Tuning an antibody Fv against the protease inhibitor Inh

Our target is the protease inhibitor Inh from Roseobacteraceae: MRNAIALILAASCGTPACAQEQMTPQDFLDLAVNRTLSFTSVGSENLVGVEQFLRHDLSVWADETGRCTYGRIELRGPHLCFLYEDAPDPNNCWIPFMDDGTLLVMSQGSREVQRISDISDKPVICEGAPVS

We start from this antibody Fv, numbered sequentially along each chain: VH: DVQLQESGPSLVKPSQTLSLTCSVTGDSKRIFALSWIRKFPGNRLEYMGYVFIETDSDYNPSLKSRISITRDTSKNQYYLDLNSVTTEDTATYYCANESNNYWGQGTLVTVSA VL: DIVLTQSPATLSVTPGNSVSLSCRASQSIGKYLHWYQQKSHESPRLLIKYAKKLQSGIPSRFRGRGRGTRFRLSINSVETEDFGMYFCQQTQDDDYTFGGGTKLEIK

Structure prediction before any mutation:
Amino acid sequence: MRNAIALILAASCGTPACAQEQMTPQDFLDLAVNRTLSFTSVGSENLVGVEQFLRHDLSVWADETGRCTYGRIELRGPHLCFLYEDAPDPNNCWIPFMDDGTLLVMSQGSREVQRISDISDKPVICEGAPVS
Amino acid sequence: DVQLQESGPSLVKPSQTLSLTCSVTGDSKRIFALSWIRKFPGNRLEYMGYVFIETDSDYNPSLKSRISITRDTSKNQYYLDLNSVTTEDTATYYCANESNNYWGQGTLVTVSA
Amino acid sequence: DIVLTQSPATLSVTPGNSVSLSCRASQSIGKYLHWYQQKSHESPRLLIKYAKKLQSGIPSRFRGRGRGTRFRLSINSVETEDFGMYFCQQTQDDDYTFGGGTKLEIK
């Protein structure tokens, strides 16, 4: 279903001025699977990293230096949780949402917000093999 | 570049509702969630709760039965309502996005007969 | 519920000396521990995120360490501007709780 973003905008807010809208983790995954998403810090505008969604439960994360790791993906209520093999953290959980048509995620552990600044069909580029 | 300011009464009687407003000015697009935090006499801090989008509020369990935190996006304002106050609710109240180090100046609220 | 216990409650120090403040969690919180300073008549200020990450504009004499249940904030060569309250906060769950605080005061 291509229109998950459009559905969210139409269903959750009766006007364009109500621009912020929580998105279910499943809807985010349905959009992200088989794609590569770039994450940029809100405020600093620095690239945080790039994540390729291989399956609904598996990803590859490349940080800003190009170092890669595999991530396991789990849904917990309103959260997407990522367990990366190089630095396991069972509480690395994020809430997806929309703001003015832009996809964003907010960290449960710090309320840091990142914007999805690019969506590509190409795999991530790693500066070496993914660390497992 | 983001400014937070609390407003509301400085004196509230026991059993009434304490109602505070947090106004956000400057680059408000950097604020997606807002917390209320209070400091008691004796310098203890208490996290009261936060609001993130209309459907994602979370409250300190000790306050959950009598607290409400809400927002009005069109006014860039956030609200705290604390019901059935007692003298133990006397504190300085802050609105904050503390993890990004945005804090209001705080407002002292005294609960007294 | 996650409880943070800070010790000591009060710490008296002569400027120029170094101190270490303790925060202990009732269960593991991984790296999800943050340190704040609050001076008299000021709003709190974030010093350290994620146990160890010193924030921009904070002097390098502040250092955080720890993981899991035991955390420390060190201040090398305390300056007169450092006196005040220090709080730890956990964010491992959605109930972002604070420790009871440590008052740093002149000896």

Every structure and binding outcome here is computed rather than measured.

The first variant puts asparagine in place of light-chain Gly30, which has no lasting contact with the target. In the starting design, our initial reference, this seems strongly unfavorable to predicted binding. The complex cannot be modelled reliably, so no contacts tell us why.

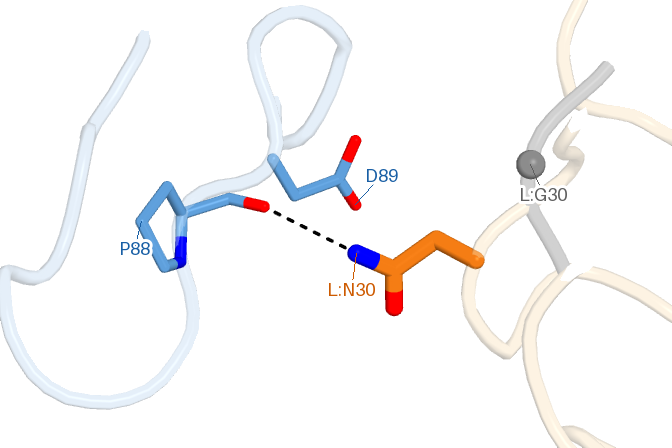
Asparagine (orange) in place of light-chain Gly30 (gray), with target Pro88 and Asp89 (blue). Each close-up shows one of several predicted models, with close polar atoms joined by dashes; the discussion ignores those that don't recur across predictions.

Next, glutamate replaces both light-chain Asp93, which brushes target Gln108, and light-chain Asp94, which brushes target Gln108 and Arg111. Against Inh, the prediction is very unfavorable. No dependable arrangement emerges, although both charges are preserved, and we cannot blame either change alone.

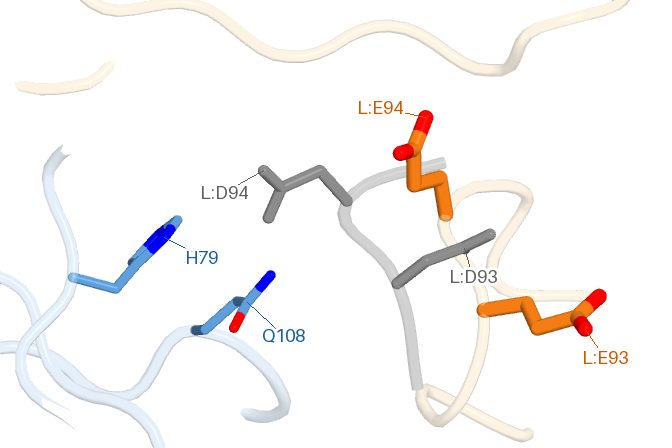
Glutamates in place of light-chain Asp93 and Asp94, with target His79 and Gln108.

Now take valine in place of light-chain Thr91 and tyrosine in place of light-chain Gln92. The threonine rests on target Gly109 and hydrogen-bonds to its backbone. The glutamine bonds to target Asn91 and has a backbone hydrogen bond with target Gln108. We mark this pair as sharply reducing predicted affinity. The Fv's placement becomes uncertain, leaving the cause open.

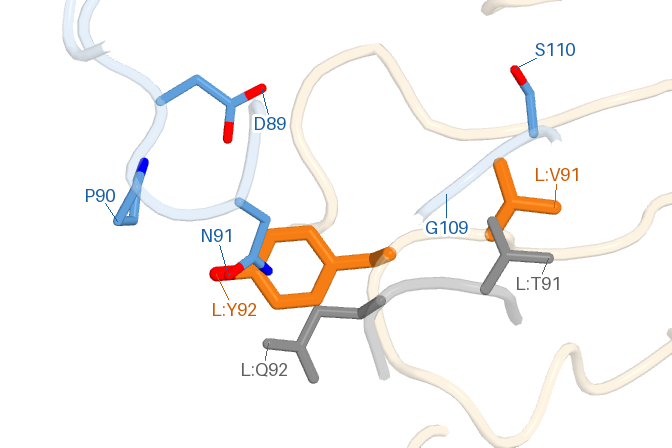
Valine and tyrosine in place of light-chain Thr91 and Gln92, with target Asp89, Asn91 and Gly109.

Here glutamate replaces light-chain Asp93, at the edge of target Gln108, and leucine replaces light-chain Tyr96, which lies against target Arg111 and bonds to the backbone of target Gln108 and Ser110. Together they appear highly unfavorable to predicted binding, and no trustworthy complex results. Leucine cannot supply tyrosine's hydrogen bonds, which may contribute, but the glutamate could also be responsible.

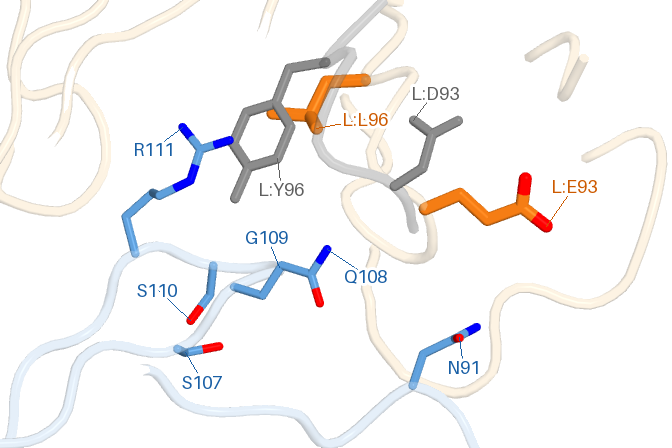
Glutamate and leucine in place of light-chain Asp93 and Tyr96, with target Gln108, Ser110 and Arg111.

Still on the starting design, we put tyrosines in place of heavy-chain Phe32 and Asp56. The phenylalanine, in CDR-H1, sits against target Gln20, Phe97, Asp99, Leu104 and Val113. The aspartate, in CDR-H2, grazes target Gln22 and Ile95. The prediction is favorable, and this becomes the reference.

Heavy-chain Tyr32 keeps most of the old packing and adds a hydrogen bond to target Asp99, while heavy-chain Tyr56 covers target Pro78, His79 and Ile95. Elsewhere, heavy-chain Glu98 gains a salt bridge to target Arg111. Both the added hydroxyl and the new ring on a largely nonpolar patch plausibly help.

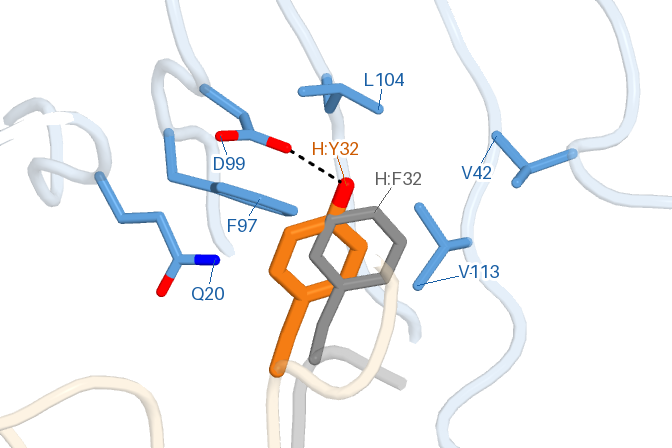
Tyrosine in place of heavy-chain Phe32, with target Gln20, Phe97, Asp99 and Val113.

Consider glutamine in place of heavy-chain Tyr50, which leans on target Arg111, with alanine in place of light-chain His34, which just reaches target Gly109. This counts as a large loss of predicted affinity. With no reliable complex to inspect, we can only suspect that removing two rings leaves this target segment poorly supported.

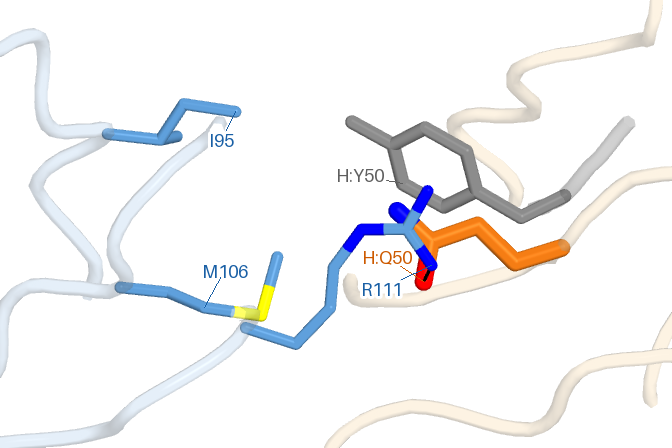
Glutamine in place of heavy-chain Tyr50, with target Ile95, Met106 and Arg111.

Now tryptophan replaces heavy-chain Tyr32, the partner of target Phe97 and Asp99, and asparagine replaces light-chain Tyr32, which bonds to target Asp89 and lies along it and Asn91. These changes seem inconsequential for predicted binding, so the reference stays. Tryptophan keeps the bond to target Asp99 and also reaches Val42 and Leu104. Asparagine keeps the bond to target Asp89 but loses the packing. Both may be tolerated, or a gain may cancel a loss.

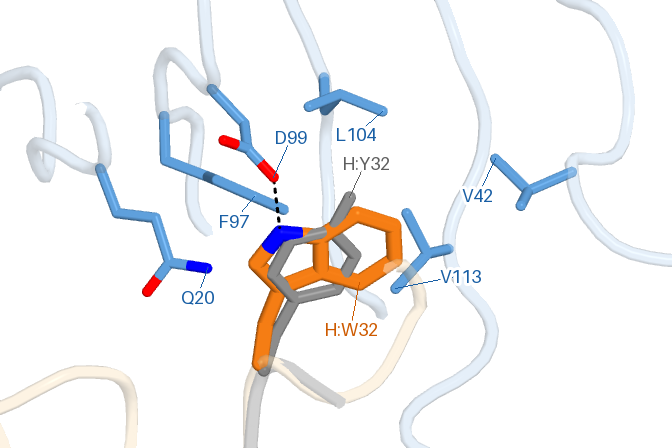
Tryptophan in place of heavy-chain Tyr32, with target Val42, Phe97, Asp99 and Leu104.

We then put histidine in place of heavy-chain Ser35, which hydrogen-bonds to target Arg111, and asparagine in place of heavy-chain Tyr56, which covers target Pro78, His79 and Ile95. For binding to Inh, the prediction is unfavorable. Histidine still bonds to the arginine, but heavy-chain Tyr47 no longer does. Asparagine gives up the ring's packing for a bond to target Gln22, while heavy-chain Thr55 loses its own bond there. The new polar groups may simply displace existing partners.

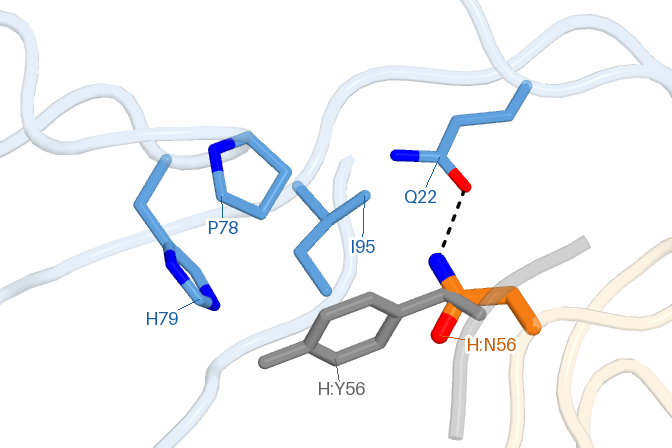
Asparagine in place of heavy-chain Tyr56, with target Gln22, Pro78, His79 and Ile95.

Tryptophan again replaces heavy-chain Tyr32 beside target Phe97 and Asp99, now with tyrosine in place of light-chain Gln92, which bonds to target Asn91. We class this as neutral for predicted affinity and keep the reference. Tryptophan reproduces the old contacts, and the new tyrosine trades a hydrogen bond for packing against the same asparagine. Heavy-chain position 32 apparently accepts either ring bearing a hydrogen-bond donor.

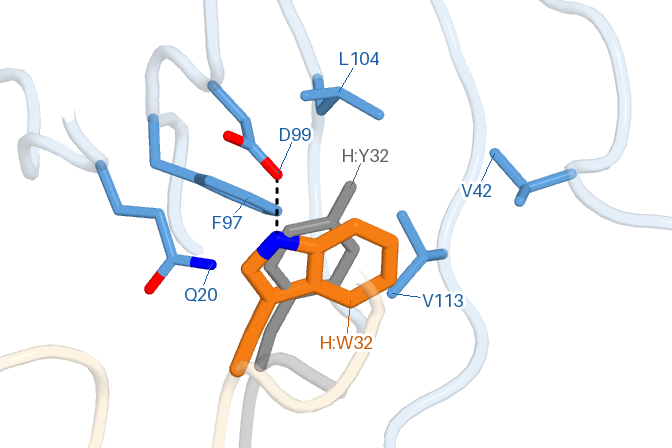
Tryptophan in place of heavy-chain Tyr32, with target Gln20, Phe97, Asp99 and Val113.

What about glutamate alone in place of light-chain Asp94, which has no persistent target contact in this reference? It appears to make no difference to predicted binding and is not kept. The glutamate finds no stable partner either, probably explaining the indifference.

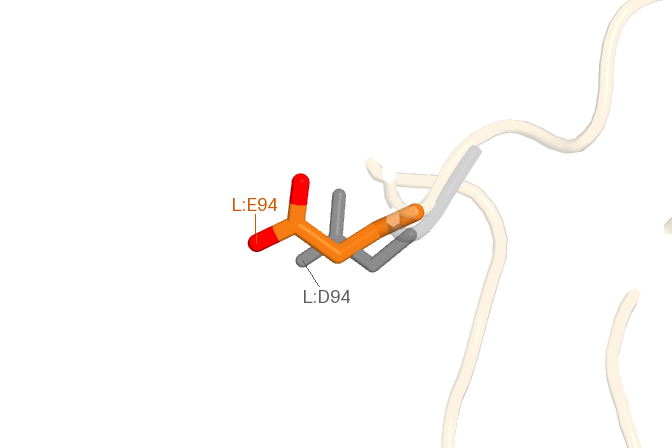
Glutamate in place of light-chain Asp94, with no target residue near enough to draw.

We return to asparagine in place of light-chain Gly30, still without a regular target partner. The prediction is essentially no effect, and the reference stands. The asparagine only skims target Pro88. Its earlier cost apparently depended on the surrounding design, in a way the contacts do not explain.

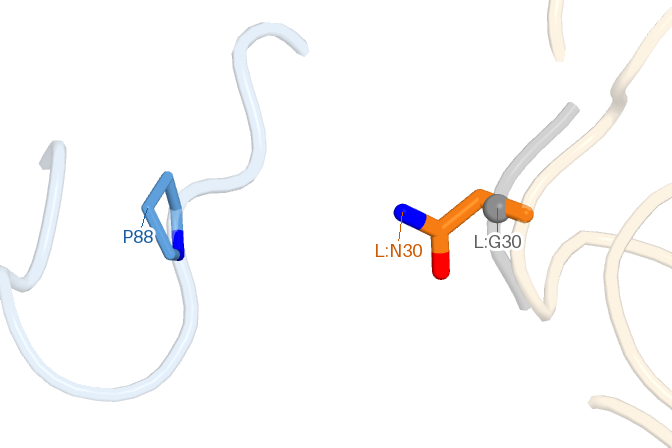
Asparagine in place of light-chain Gly30, with target Pro88.

Next, asparagine replaces heavy-chain Ile31, which grazes target Gln20, and tryptophan replaces heavy-chain Tyr50, against target Arg111. This pair registers as reducing predicted affinity. The asparagine remains peripheral, and tryptophan adds contact with target Ile95 and Met106, but heavy-chain Glu98 loses its salt bridge to target Arg111. The bigger ring may disturb the arginine's surroundings, though its effect is not isolated.

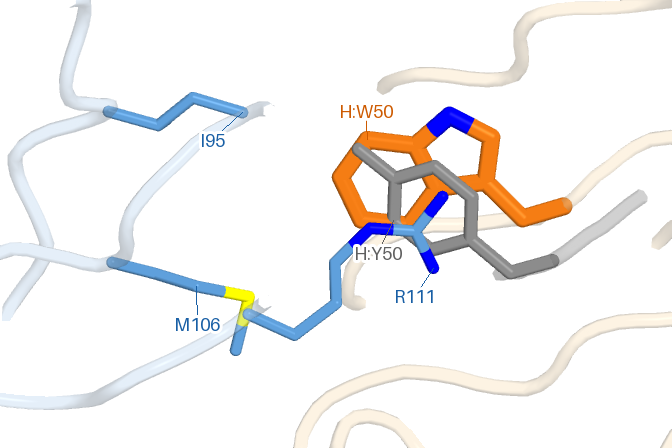
Tryptophan in place of heavy-chain Tyr50, with target Ile95, Met106 and Arg111.

Take histidine in place of heavy-chain Thr55, which hydrogen-bonds to target Gln22. In the reference, this seems unfavorable to predicted binding. Histidine holds no lasting contact, and neighboring heavy-chain Tyr56 loses touch with target His79. Threonine's short, hydroxyl-bearing side chain probably fits the glutamine better.

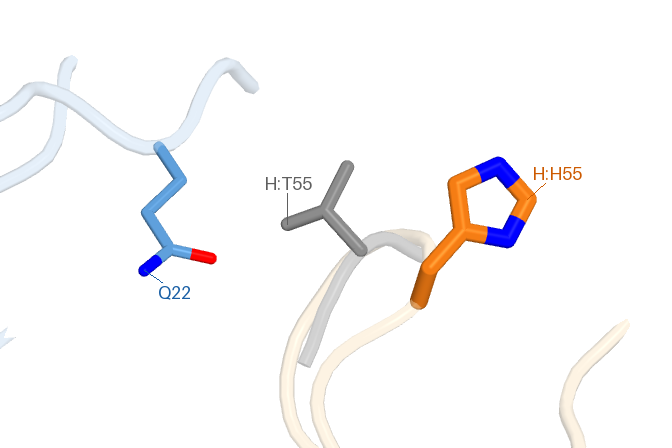
Histidine in place of heavy-chain Thr55, with target Gln22.

Now valine alone replaces light-chain Thr91, which rests on target Gly109 and bonds to its backbone. Against Inh, the prediction is favorable, giving us a new reference. Valine keeps the packing without the bond. Light-chain Tyr50 gains a bond to the backbone of target Ser110, and heavy-chain Arg30 gains a salt bridge to target Asp99. Valine and threonine are similarly shaped, so fit may matter more than polarity here. Their earlier exchange presumably fared badly because of its companion change or the starting background.

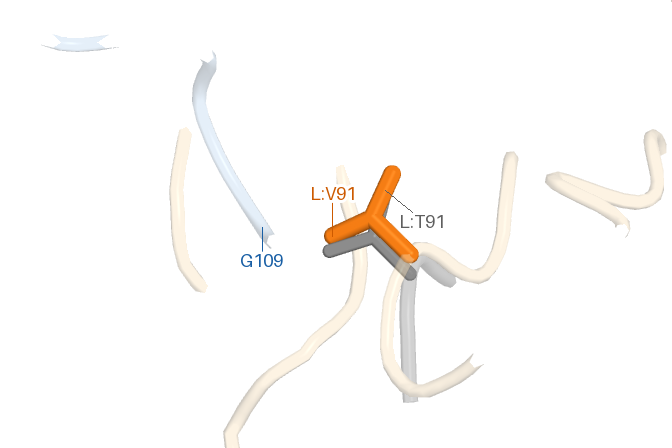
Valine in place of light-chain Thr91, with target Gly109.

We put tyrosine in place of heavy-chain Lys29, which has no consistent target contact, and leucine in place of heavy-chain Ile53, which lies against target Gln20 and Phe97. We mark the pair as enhancing predicted affinity and carry both forward. Tyrosine reaches target Pro16, leucine runs along target Gln20, Glu21 and Gln22, and heavy-chain Thr73 meets target Ala17. Wider coverage of this stretch may outweigh the loss of heavy-chain Arg30's salt bridge.

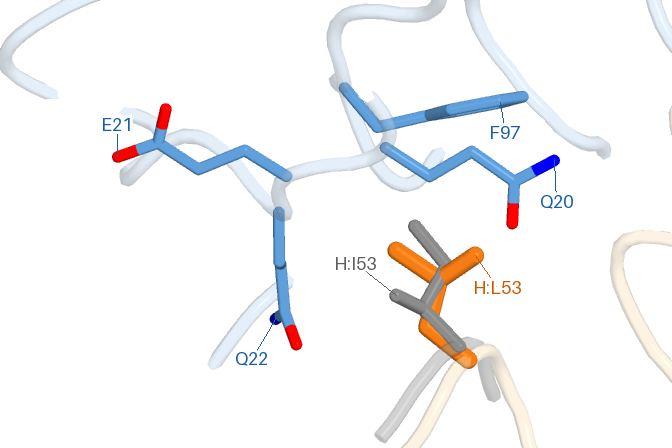
Leucine in place of heavy-chain Ile53, with target Gln20, Glu21, Gln22 and Phe97.

Here glutamates replace heavy-chain Tyr50 and Ser99, both of which press against target Arg111. This seems strongly unfavorable to predicted binding, and the Fv can no longer be placed with confidence. Acids might be expected to suit an arginine, but heavy-chain Glu98 is already nearby. Crowded negative charge or the missing ring could be the problem.

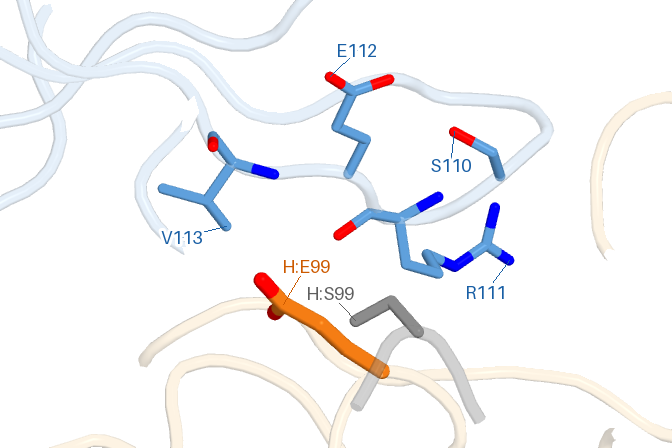
Glutamate in place of heavy-chain Ser99, with target Ser110, Arg111, Glu112 and Val113.

Now alanine replaces heavy-chain Ser99, against target Arg111, and glutamate replaces light-chain Asp94, which in this reference contacts target Gln108 and forms a salt bridge with Arg111. The prediction is favorable, and both changes are kept. Alanine nestles against target Ser110 and Arg111, while glutamate retains the glutamine contact without the salt bridge. Light-chain Lys49 gains a bond to the backbone of target Ser110, as light-chain Tyr50 loses one to that serine. A small nonpolar side chain may fit this spot better. Still, the glutamate was neutral only in an earlier reference, so alanine cannot take sole credit.

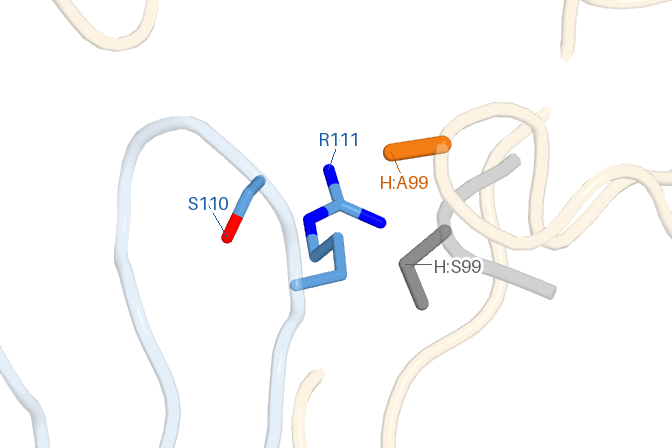
Alanine in place of heavy-chain Ser99, with target Ser110 and Arg111 and the old binder overlaid on the new pose.

That variant is the best overall, predicted to bind far better than the start: VH: DVQLQESGPSLVKPSQTLSLTCSVTGDSYRIYALSWIRKFPGNRLEYMGYVFLETYSDYNPSLKSRISITRDTSKNQYYLDLNSVTTEDTATYYCANEANNYWGQGTLVTVSA VL: DIVLTQSPATLSVTPGNSVSLSCRASQSIGKYLHWYQQKSHESPRLLIKYAKKLQSGIPSRFRGRGRGTRFRLSINSVETEDFGMYFCQQVQDEDYTFGGGTKLEIK

It carries heavy-chain Tyr29, Tyr32, Leu53, Tyr56 and Ala99, with light-chain Val91 and Glu94.

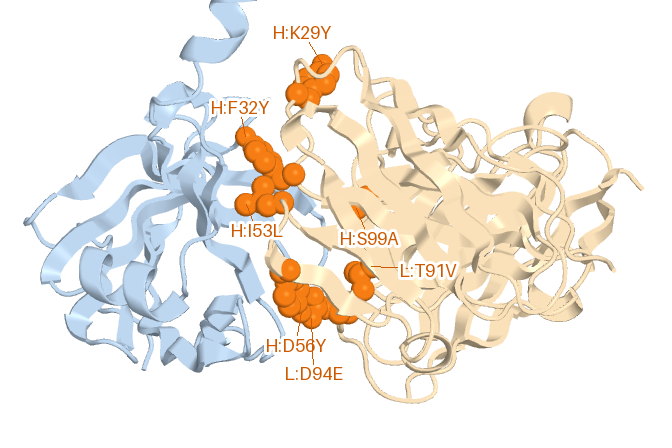
The whole final complex, with the target pale blue, the binder pale orange and the changed side chains as orange spheres.

So what does Inh want from a binder? Along its strands, the predictions favor aromatic and nonpolar packing with well-placed hydrogen bonds. On the heavy chain, that means a ring with a donor at position 32, facing target Phe97 and Asp99, and Phe52 over target Ile95, Phe97 and Met106. It also means heavy-chain Leu53 along target Gln20 to Gln22, Thr55 bonding to target Gln22, and Tyr56 against target Pro78.

Around target Arg111, they favor heavy-chain Tyr50 for packing, Ser35 and Tyr47 for hydrogen bonds, Glu98 for a salt bridge, and a small residue at 99. On the target's loops, they favor light-chain Val91 against target Gly109, with light-chain Tyr32, Tyr50 and Tyr96 offering hydrogen bonds.

The predictions argue against histidine at heavy-chain 55. With less certainty, because the changes came in pairs, they also argue against replacing heavy-chain Tyr50 or light-chain Tyr96, lengthening light-chain Asp93, or crowding more heavy-chain acids around target Arg111. And since one change can fare differently in different references, each is best judged in the design that will carry it.